Engineer: The target is a bacterial protein-N(pi)-phosphohistidine--D-fructose phosphotransferase: MKIIAITACPTGIAHTYMAAECLERAGAQLGHQVKVETQGAMGVENRLTEDDIAGADALILAADIPVTGRERFDGVPRILEVPVQQAIRNPAEIFGRLP

The starting antibody Fv is: VH: QVQLVQSGAEVKKPGASVKVSCKAFGYTFTDYPIHWVRQAPGQGLEWVGWIGTDSGTIKYAQKFQGRVTMTRDTSISTAYMELSRLRSDDTAVYYCARQFRKGDQTYFDVWGQGTMVTVSS VL: DIQMTQSPSSVSASVGDRVTIACRASQDINIYLNWYQQRPGKAPQLLIYAASNLQSGVPSRFSGSGSGTDFTLTINSLQPEDFATYYCQQAVSATWTFGGGTKLEIK

Folding the sequences together gives this model.
Amino acid sequence: MKIIAITACPTGIAHTYMAAECLERAGAQLGHQVKVETQGAMGVENRLTEDDIAGADALILAADIPVTGRERFDGVPRILEVPVQQAIRNPAEIFGRLP
Amino acid sequence: QVQLVQSGAEVKKPGASVKVSCKAFGYTFTDYPIHWVRQAPGQGLEWVGWIGTDSGTIKYAQKFQGRVTMTRDTSISTAYMELSRLRSDDTAVYYCARQFRKGDQTYFDVWGQGTMVTVSS
Amino acid sequence: DIQMTQSPSSVSASVGDRVTIACRASQDINIYLNWYQQRPGKAPQLLIYAASNLQSGVPSRFSGSGSGTDFTLTINSLQPEDFATYYCQQAVSATWTFGGGTKLEIK
Repeated sequence: MKIIAITACPTGIAHTYMAAECLERAGAQLGHQVKVETQGAMGVENRLTEDDIAGADALILAADIPVTGRERFDGVPRILEVPVQQAIRNPAEIFGRLP
Repeated sequence: QVQLVQSGAEVKKPGASVKVSCKAFGYTFTDYPIHWVRQAPGQGLEWVGWIGTDSGTIKYAQKFQGRVTMTRDTSISTAYMELSRLRSDDTAVYYCARQFRKGDQTYFDVWGQGTMVTVSS
Repeated sequence: DIQMTQSPSSVSASVGDRVTIACRASQDINIYLNWYQQRPGKAPQLLIYAASNLQSGVPSRFSGSGSGTDFTLTINSLQPEDFATYYCQQAVSATWTFGGGTKLEIK
């Protein structure tokens, strides 16, 4: 599957970037194409392009705070909202909710 | 009360363009994406693409990439689909449909009445 | 792309019959399959979402079942107004594929 994600935590530091890495690694091990935008203390990094969003089968929203530009994803078929800590501790379970 | 109302039937020559409108009533237009689906006479449903009515994000089916343009005007709650370089096999009824989301489930819950586009030489 | 195959392409049945229509996905789509009804000359209408949930206002003689790749739509006690074409649709991938349709004709 082609999967996009956003990670964002209240401090915008370690958990934001750790969740992104965990999602990328676990998704790749499961045979998914994964791109993660982080909305952290240094601003938006690895920004999802219009092509990334338009081609996405699912969005994993791993955010403990409101994310910037959430309306971009209104047409994505599947949207999973999860706590940032779940993306760190058990990313494989998140991917298991997808078909 | 919720409905999508489309513009009237069109007859076009090959090589021309057509622009179909889809006006929303009875709900907040910017809360839901609009999809376009076409149906050639006697044939099945073919997905053309979608537009995010709030963001303007678009996705076109590969078959239509380069010939279709989807836009919207949020001030009048209207989505548009324009198809260029028309050919006879573009003859179809063109539908707009609202994408609804309930939890992790999504579907097209409201459809416009359809717009017949006939392309003939 | 996920291919959606419907069978049969058409079926002829009598009022009161039980009719079953099949839809098969080329890959696992979990329960994320929708069914639409299209009466002659009309726009499609949502019938069932997420394999088995009836849309508001849909008669209880309609039911859906299945998960993974194999899905069925069942009409118990067929009525004259059920004369229509039925389409399945996957809601998993960004290509939003429909099945080819099953035309239900009433004898």

Where do they meet?

Analyst: The antibody loops cover the target's Glu71 to Ile79, which runs from a helix through a loop into a strand, along with Ala54, Gly55, Asp57 and Pro99. All structures and outcomes here come from computation, not from experiment. Numbering is sequential along each chain. Antibody residues carry VH or VL, and the others are the target's.

Engineer: What happens with VH threonine 53 to proline, VL alanine 94 to serine and VL tryptophan 96 to valine?

Analyst: That mutant ranks far worse than the start, which remains the working design. Originally VL Trp96 rests against Pro77, VL Ala94 touches Gly55 and hydrogen-bonds through its backbone to Asp57, and VH Thr53 has no steady contact. The mutant cannot be placed reliably, so lost tryptophan packing or a loop distorted by proline are only possible causes.

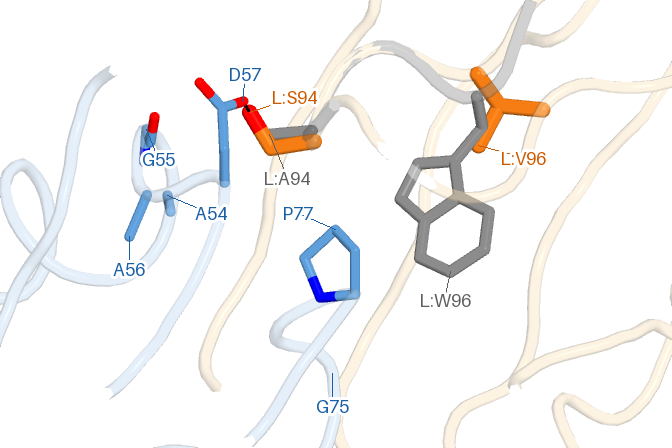
VL alanine 94 to serine and VL tryptophan 96 to valine near Gly55, Asp57 and Pro77, with old side chains gray, new ones orange and target residues blue. Throughout, dashed lines are the polar contacts of just the one model drawn; the text counts only contacts that most of the models share.

Engineer: And VH lysine 59 to phenylalanine with VL alanine 94 to phenylalanine?

Analyst: It is predicted to bind much more weakly. VH Lys59 and VL Ala94 normally lie against Ala54 and Gly55, respectively. There may be no room for the rings, but no dependable pose emerges to show it.

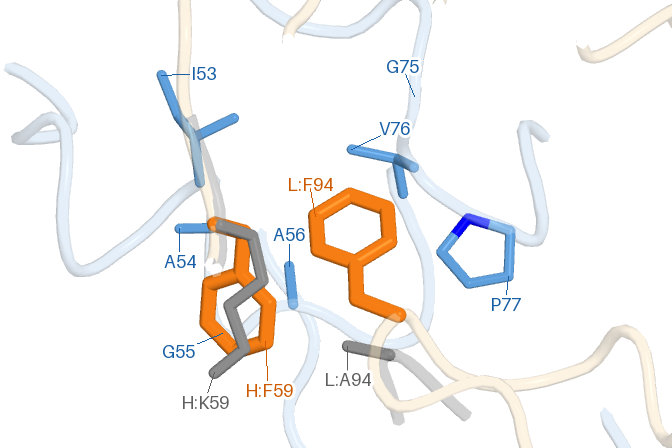
VH lysine 59 and VL alanine 94 to phenylalanine, overlaid on the earlier pose near Ala54 and Gly55.

Engineer: How about VH serine 55 to tyrosine, VH threonine 106 to methionine and VL valine 92 to tyrosine?

Analyst: This underperforms badly in silico. The original residues touch Glu71, Pro77 and Pro99, respectively. Every replacement is larger, which suggests crowding, though the mutant's placement is too uncertain to say where.

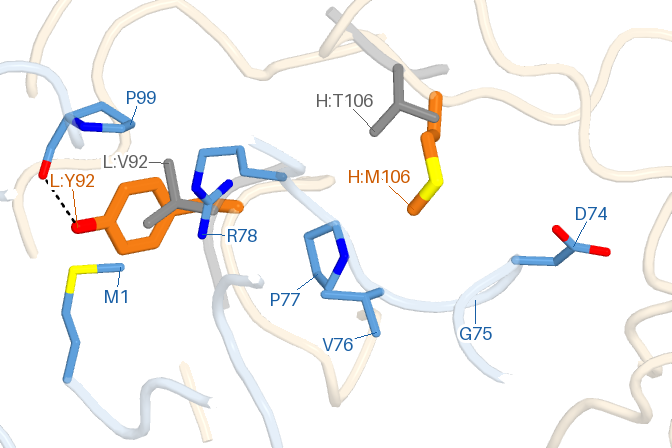
VL valine 92 to tyrosine and VH threonine 106 to methionine near Pro77 and Pro99.

Engineer: What of VH threonine 30 to valine, VH aspartate 104 to proline and VL valine 92 to tyrosine?

Analyst: It ranks far worse, with no trustworthy pose. VH Thr30 only grazes Asp74, but VH Asp104 has a salt bridge to Arg78 that proline cannot make. VL Tyr92, shared with the previous mutant, is also a suspect.

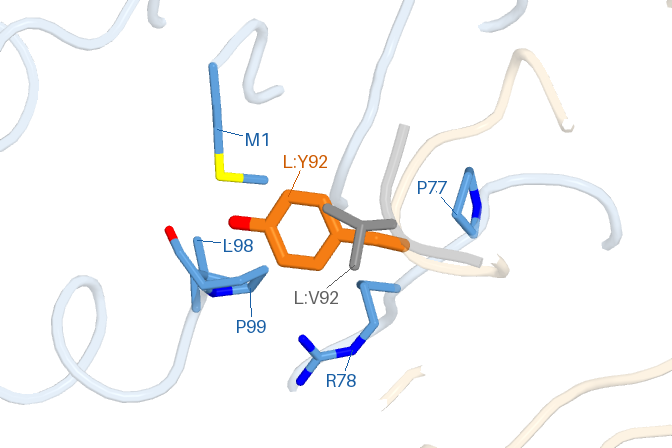
VL valine 92 to tyrosine, overlaid on the earlier pose near Met1, Arg78 and Pro99.

Engineer: And VH aspartate 54 to lysine with VH glutamine 105 to tyrosine?

Analyst: The pair is predicted to improve binding, and both edits enter the working design. VH Asp54 puts a negative charge beside Glu71, whereas lysine keeps the contact without the repulsion. That relief plausibly explains the gain, which comes despite VH Asp104 losing its bridge to Arg78. Neither residue at VH 105 contacts the target steadily, though an indirect contribution is possible.

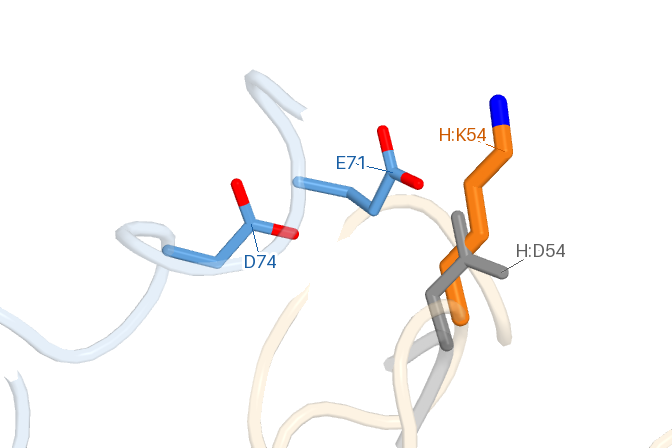
VH aspartate 54 to lysine beside Glu71 and Asp74.

Engineer: What about VH threonine 57 to isoleucine, VH aspartate 104 to glutamate and VH threonine 106 to serine?

Analyst: This mutant is predicted to bind much more tightly and becomes the working design. Where threonine only brushes the target, VH Ile57 settles against Glu50, Ile53 and Arg72, offering more nonpolar surface. VH Glu104, one carbon longer than aspartate, reaches Leu80 and forms a salt bridge with Arg97. VH Ser106 trades packing against Pro77 for a hydrogen bond to its backbone.

Elsewhere, VL Asp28 and VL Tyr32 pick up Pro99 and VL Val92 picks up Met1, while VL Tyr32 loses its hydrogen bond to Arg78. No single edit can take the credit.

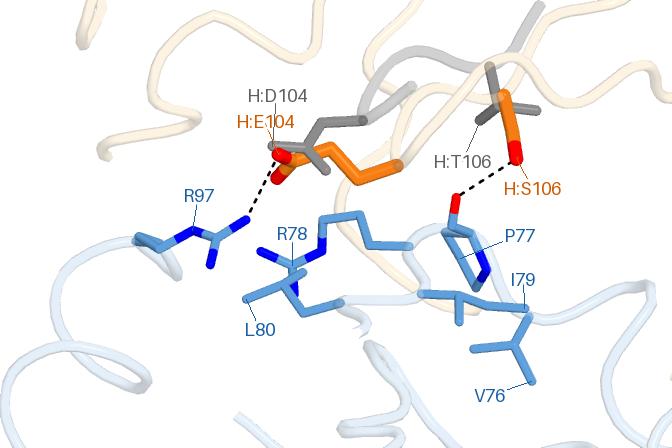
VH aspartate 104 to glutamate and VH threonine 106 to serine near Pro77, Leu80 and Arg97.

Engineer: How do VH arginine 101 to glutamate and VL alanine 94 to proline fare?

Analyst: They are predicted to impair binding severely, and no clear pose emerges. VH Arg101 hydrogen-bonds to the backbone of Asp74, Val76 and Pro77 and leans on Ile79. Glutamate cannot donate such bonds. Proline lacks a backbone NH, which may cost VL 94 its bond to Asp57.

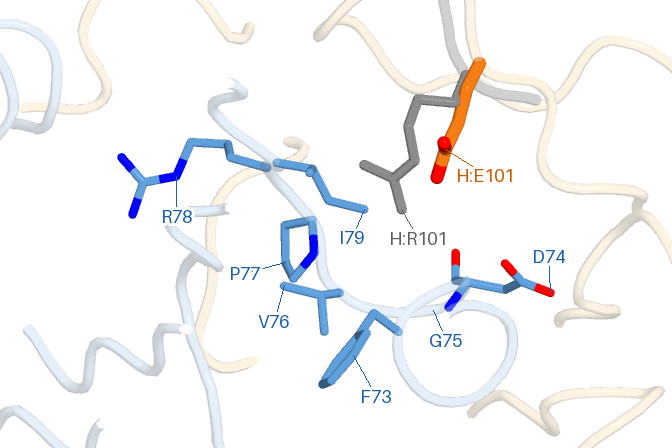
VH arginine 101 to glutamate, overlaid on the earlier pose near Asp74, Val76 and Pro77.

Engineer: And VL serine 93 to histidine with VL tryptophan 96 to tyrosine?

Analyst: That ranks far worse than the working design. VL His93 touches Asp57 without serine's hydrogen bond, and VL Val92 loses Met1. VL Tyr96 keeps the Pro77 contact and adds a bond to the Gly55-distinct loop residue Gly75, through that residue's backbone. Apparently this cannot offset the lost bond or the smaller ring.

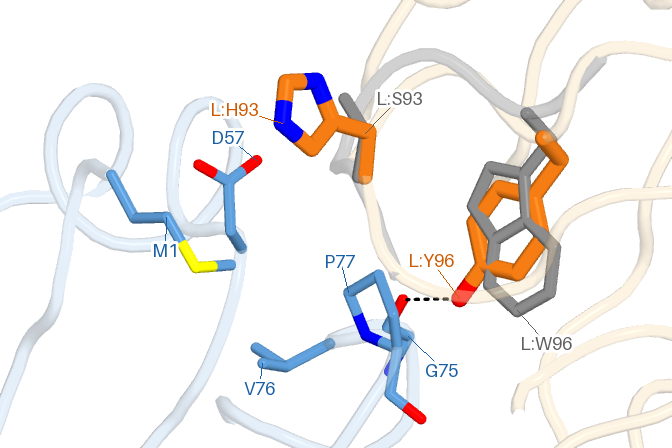
VL serine 93 to histidine and VL tryptophan 96 to tyrosine near Asp57, Gly75 and Pro77.

Engineer: What about VH threonine 30 to histidine, VL valine 92 to leucine and VL serine 93 to tryptophan?

Analyst: The mutant underperforms in silico. VH 30 still only skims Asp74. VL Leu92 keeps Met1 and Pro99 but loses valine's packing and backbone bond with Arg78. VL Trp93 lies against Met1 and Asp57 without the hydrogen bond, and VL Ala94 leaves Gly55. These losses seem to outweigh new links to Arg78 from VH Glu104 and VL Tyr32.

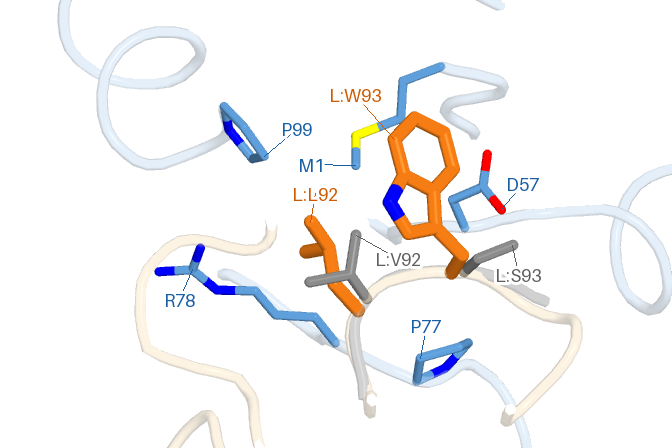
VL valine 92 to leucine and VL serine 93 to tryptophan near Met1, Asp57 and Arg78.

Engineer: And VH aspartate 31 to tryptophan, VH serine 55 to arginine and VL glutamine 27 to methionine?

Analyst: It is predicted to bind more weakly. VH Arg55 adds a salt bridge to serine's contact with Glu71, but also approaches Arg72, whose positive charge may cancel the benefit. VH 31 stays marginal near Asp74, and VL Met27 makes fuller contact with Met1. The contacts do not settle the cause.

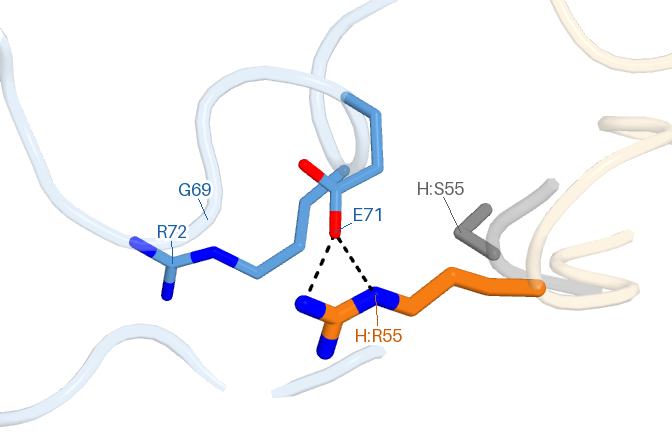
VH serine 55 to arginine beside Glu71 and Arg72.

Engineer: How about VH lysine 54 to leucine, VH isoleucine 57 to threonine and VH isoleucine 58 to threonine?

Analyst: Predicted binding is much weaker. VH Leu54 still touches Glu71 but offers no complementary charge, and VH Thr57 gives up isoleucine's packing, merely grazing Glu50 and Arg72. Either could matter. VH 58 hardly meets Ala54 before or after. More distant contacts also go, including VH Glu104 with Leu80 and VL Ser93's bond to Asp57.

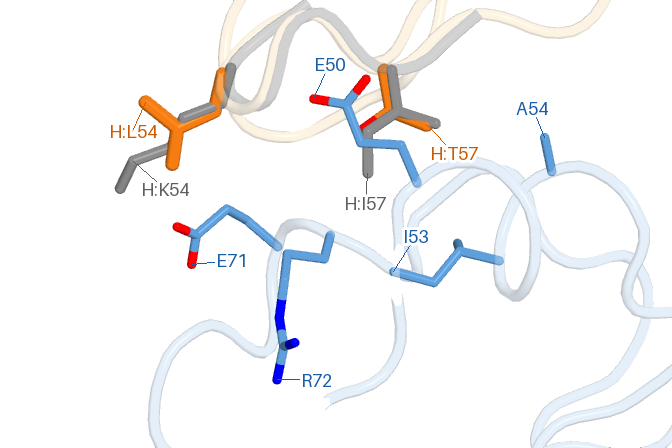
VH lysine 54 to leucine and VH isoleucine 57 to threonine near Ile53, Glu71 and Arg72.

Engineer: What do VH glutamine 99 to phenylalanine and VH arginine 101 to serine do?

Analyst: Together they rank far worse. VH Phe99 keeps the Gly75 contact but loses glutamine's bond to the Asp74 backbone, and VH Ser101 holds none of arginine's contacts. Losing these hydrogen bonds to the target's backbone is the likely cause.

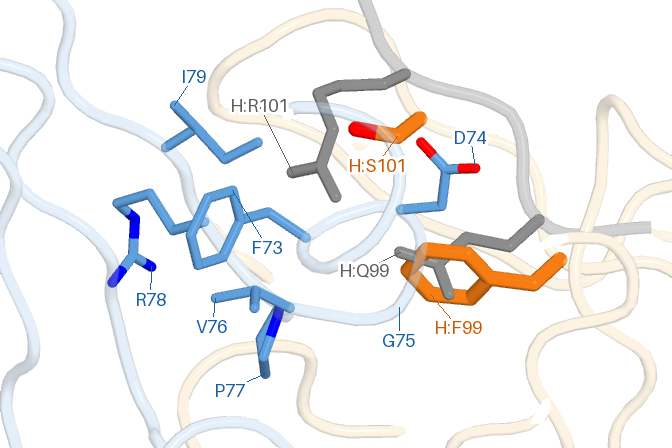
VH glutamine 99 to phenylalanine and VH arginine 101 to serine along Asp74 to Ile79.

Engineer: And VH threonine 30 to tyrosine with VH glutamine 99 to tryptophan?

Analyst: This underperforms by a wide margin in silico. VH Trp99 spreads over Gly75, Val76 and Pro77, yet lacks the bond to Asp74, and VH Pro33 loses Gly75. VH Tyr30 drops threonine's faint contact with Asp74. Both mutants with a ring at VH 99 suggest that bulk is no substitute for glutamine's hydrogen bond, though neither isolates that edit.

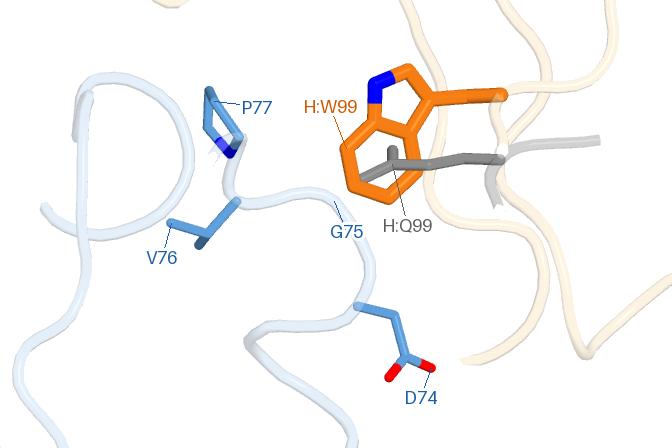
VH glutamine 99 to tryptophan along Asp74 to Pro77.

Engineer: What about VH lysine 54 to aspartate, VH isoleucine 57 to threonine and VH serine 106 to threonine?

Analyst: These reversions are predicted to impair binding greatly. VH Asp54 again sets like charges together at Glu71, and VH Thr57 scarcely reaches Ile53 and Arg72. VH Thr106 keeps the bond to Pro77, so the other two edits look more responsible. Arg78 regains bonds with VH Glu104 and VL Tyr32 but loses one with VL Val92.

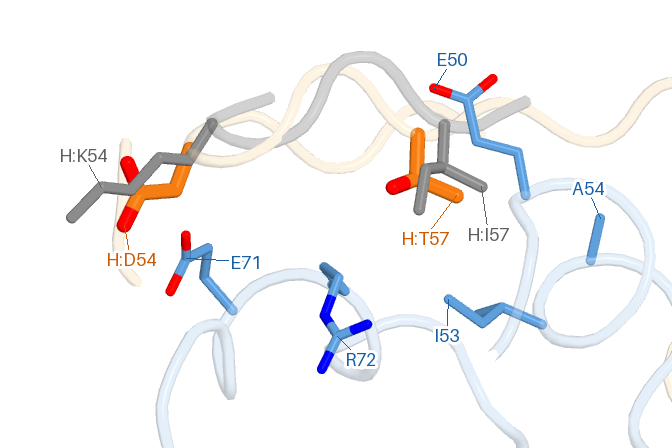
VH lysine 54 to aspartate and VH isoleucine 57 to threonine near Ile53, Glu71 and Arg72.

Engineer: And VH serine 55 to glutamate with VL tyrosine 32 to leucine?

Analyst: The mutant ranks worse. VH Glu55 gains contact with Arg72 but brings a negative charge to Glu71. VL Leu32 retains packing with Arg78 and Pro99 but lacks tyrosine's bond to the Arg97 backbone. With both charges nearby on the target, VH 55 may be best left neutral.

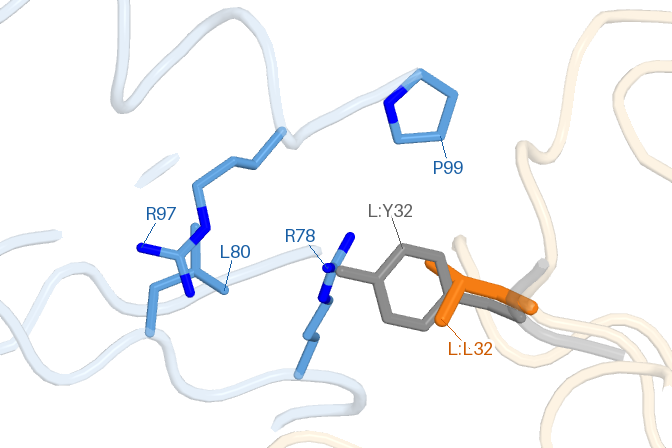
VL tyrosine 32 to leucine near Arg78, Arg97 and Pro99.

Engineer: How about VL asparagine 30 to serine and VL alanine 94 to serine?

Analyst: It ranks about level, so the working design stands. VL Ser30 touches Pro99 as asparagine does. VL Ser94 adds hydrogen bonds to Asp57 and the Gly55 backbone, while VL Ser93 loses its own to Asp57, perhaps an even trade. This tolerance hints that the first mutant's trouble lies in its other edits.

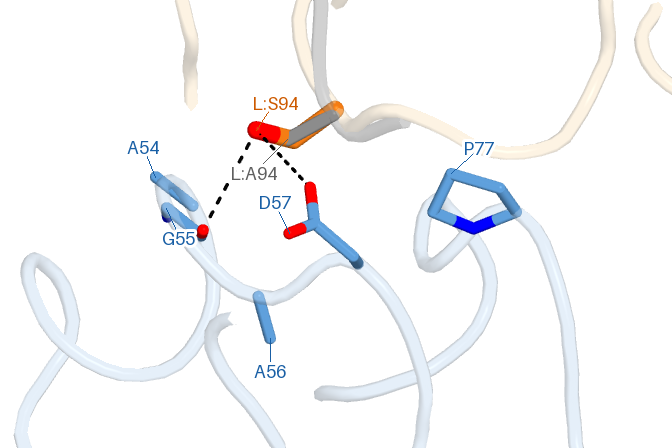
VL alanine 94 to serine near Gly55 and Asp57.

Engineer: Which design is best overall?

Analyst: The working design with VH Lys54, VH Ile57, VH Glu104, VH Tyr105 and VH Ser106. It ranks far better than the start and has a confidently predicted interface: VH: QVQLVQSGAEVKKPGASVKVSCKAFGYTFTDYPIHWVRQAPGQGLEWVGWIGTKSGIIKYAQKFQGRVTMTRDTSISTAYMELSRLRSDDTAVYYCARQFRKGEYSYFDVWGQGTMVTVSS VL: DIQMTQSPSSVSASVGDRVTIACRASQDINIYLNWYQQRPGKAPQLLIYAASNLQSGVPSRFSGSGSGTDFTLTINSLQPEDFATYYCQQAVSATWTFGGGTKLEIK

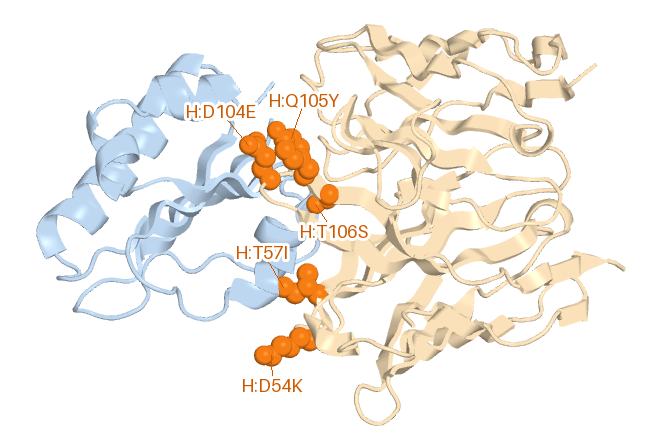
The whole final complex, with the target pale blue, the binder pale orange and side chains that differ from the start as orange spheres.

Engineer: What does this target want from a binder?

Analyst: The predictions favor hydrogen-bond donors aimed at the backbone from Asp74 to Pro77, supplied by VH Gln99, VH Arg101 and VH Ser106, with VH Trp50 and VL Trp96 packed alongside. Around that core they favor a positive VH 54 near Glu71, a branched hydrophobic VH 57 against Ile53, and an acid at VH 104 long enough to reach Arg97. They also favor keeping VL Tyr32 and compact residues at VL 92 to 94.

They disfavor an acid at VH 54, charge or bulk at VH 55, rings at VH 99 or VL 92 to 94, and replacing VH Arg101. Because the edits come in groups, each preference is an inference.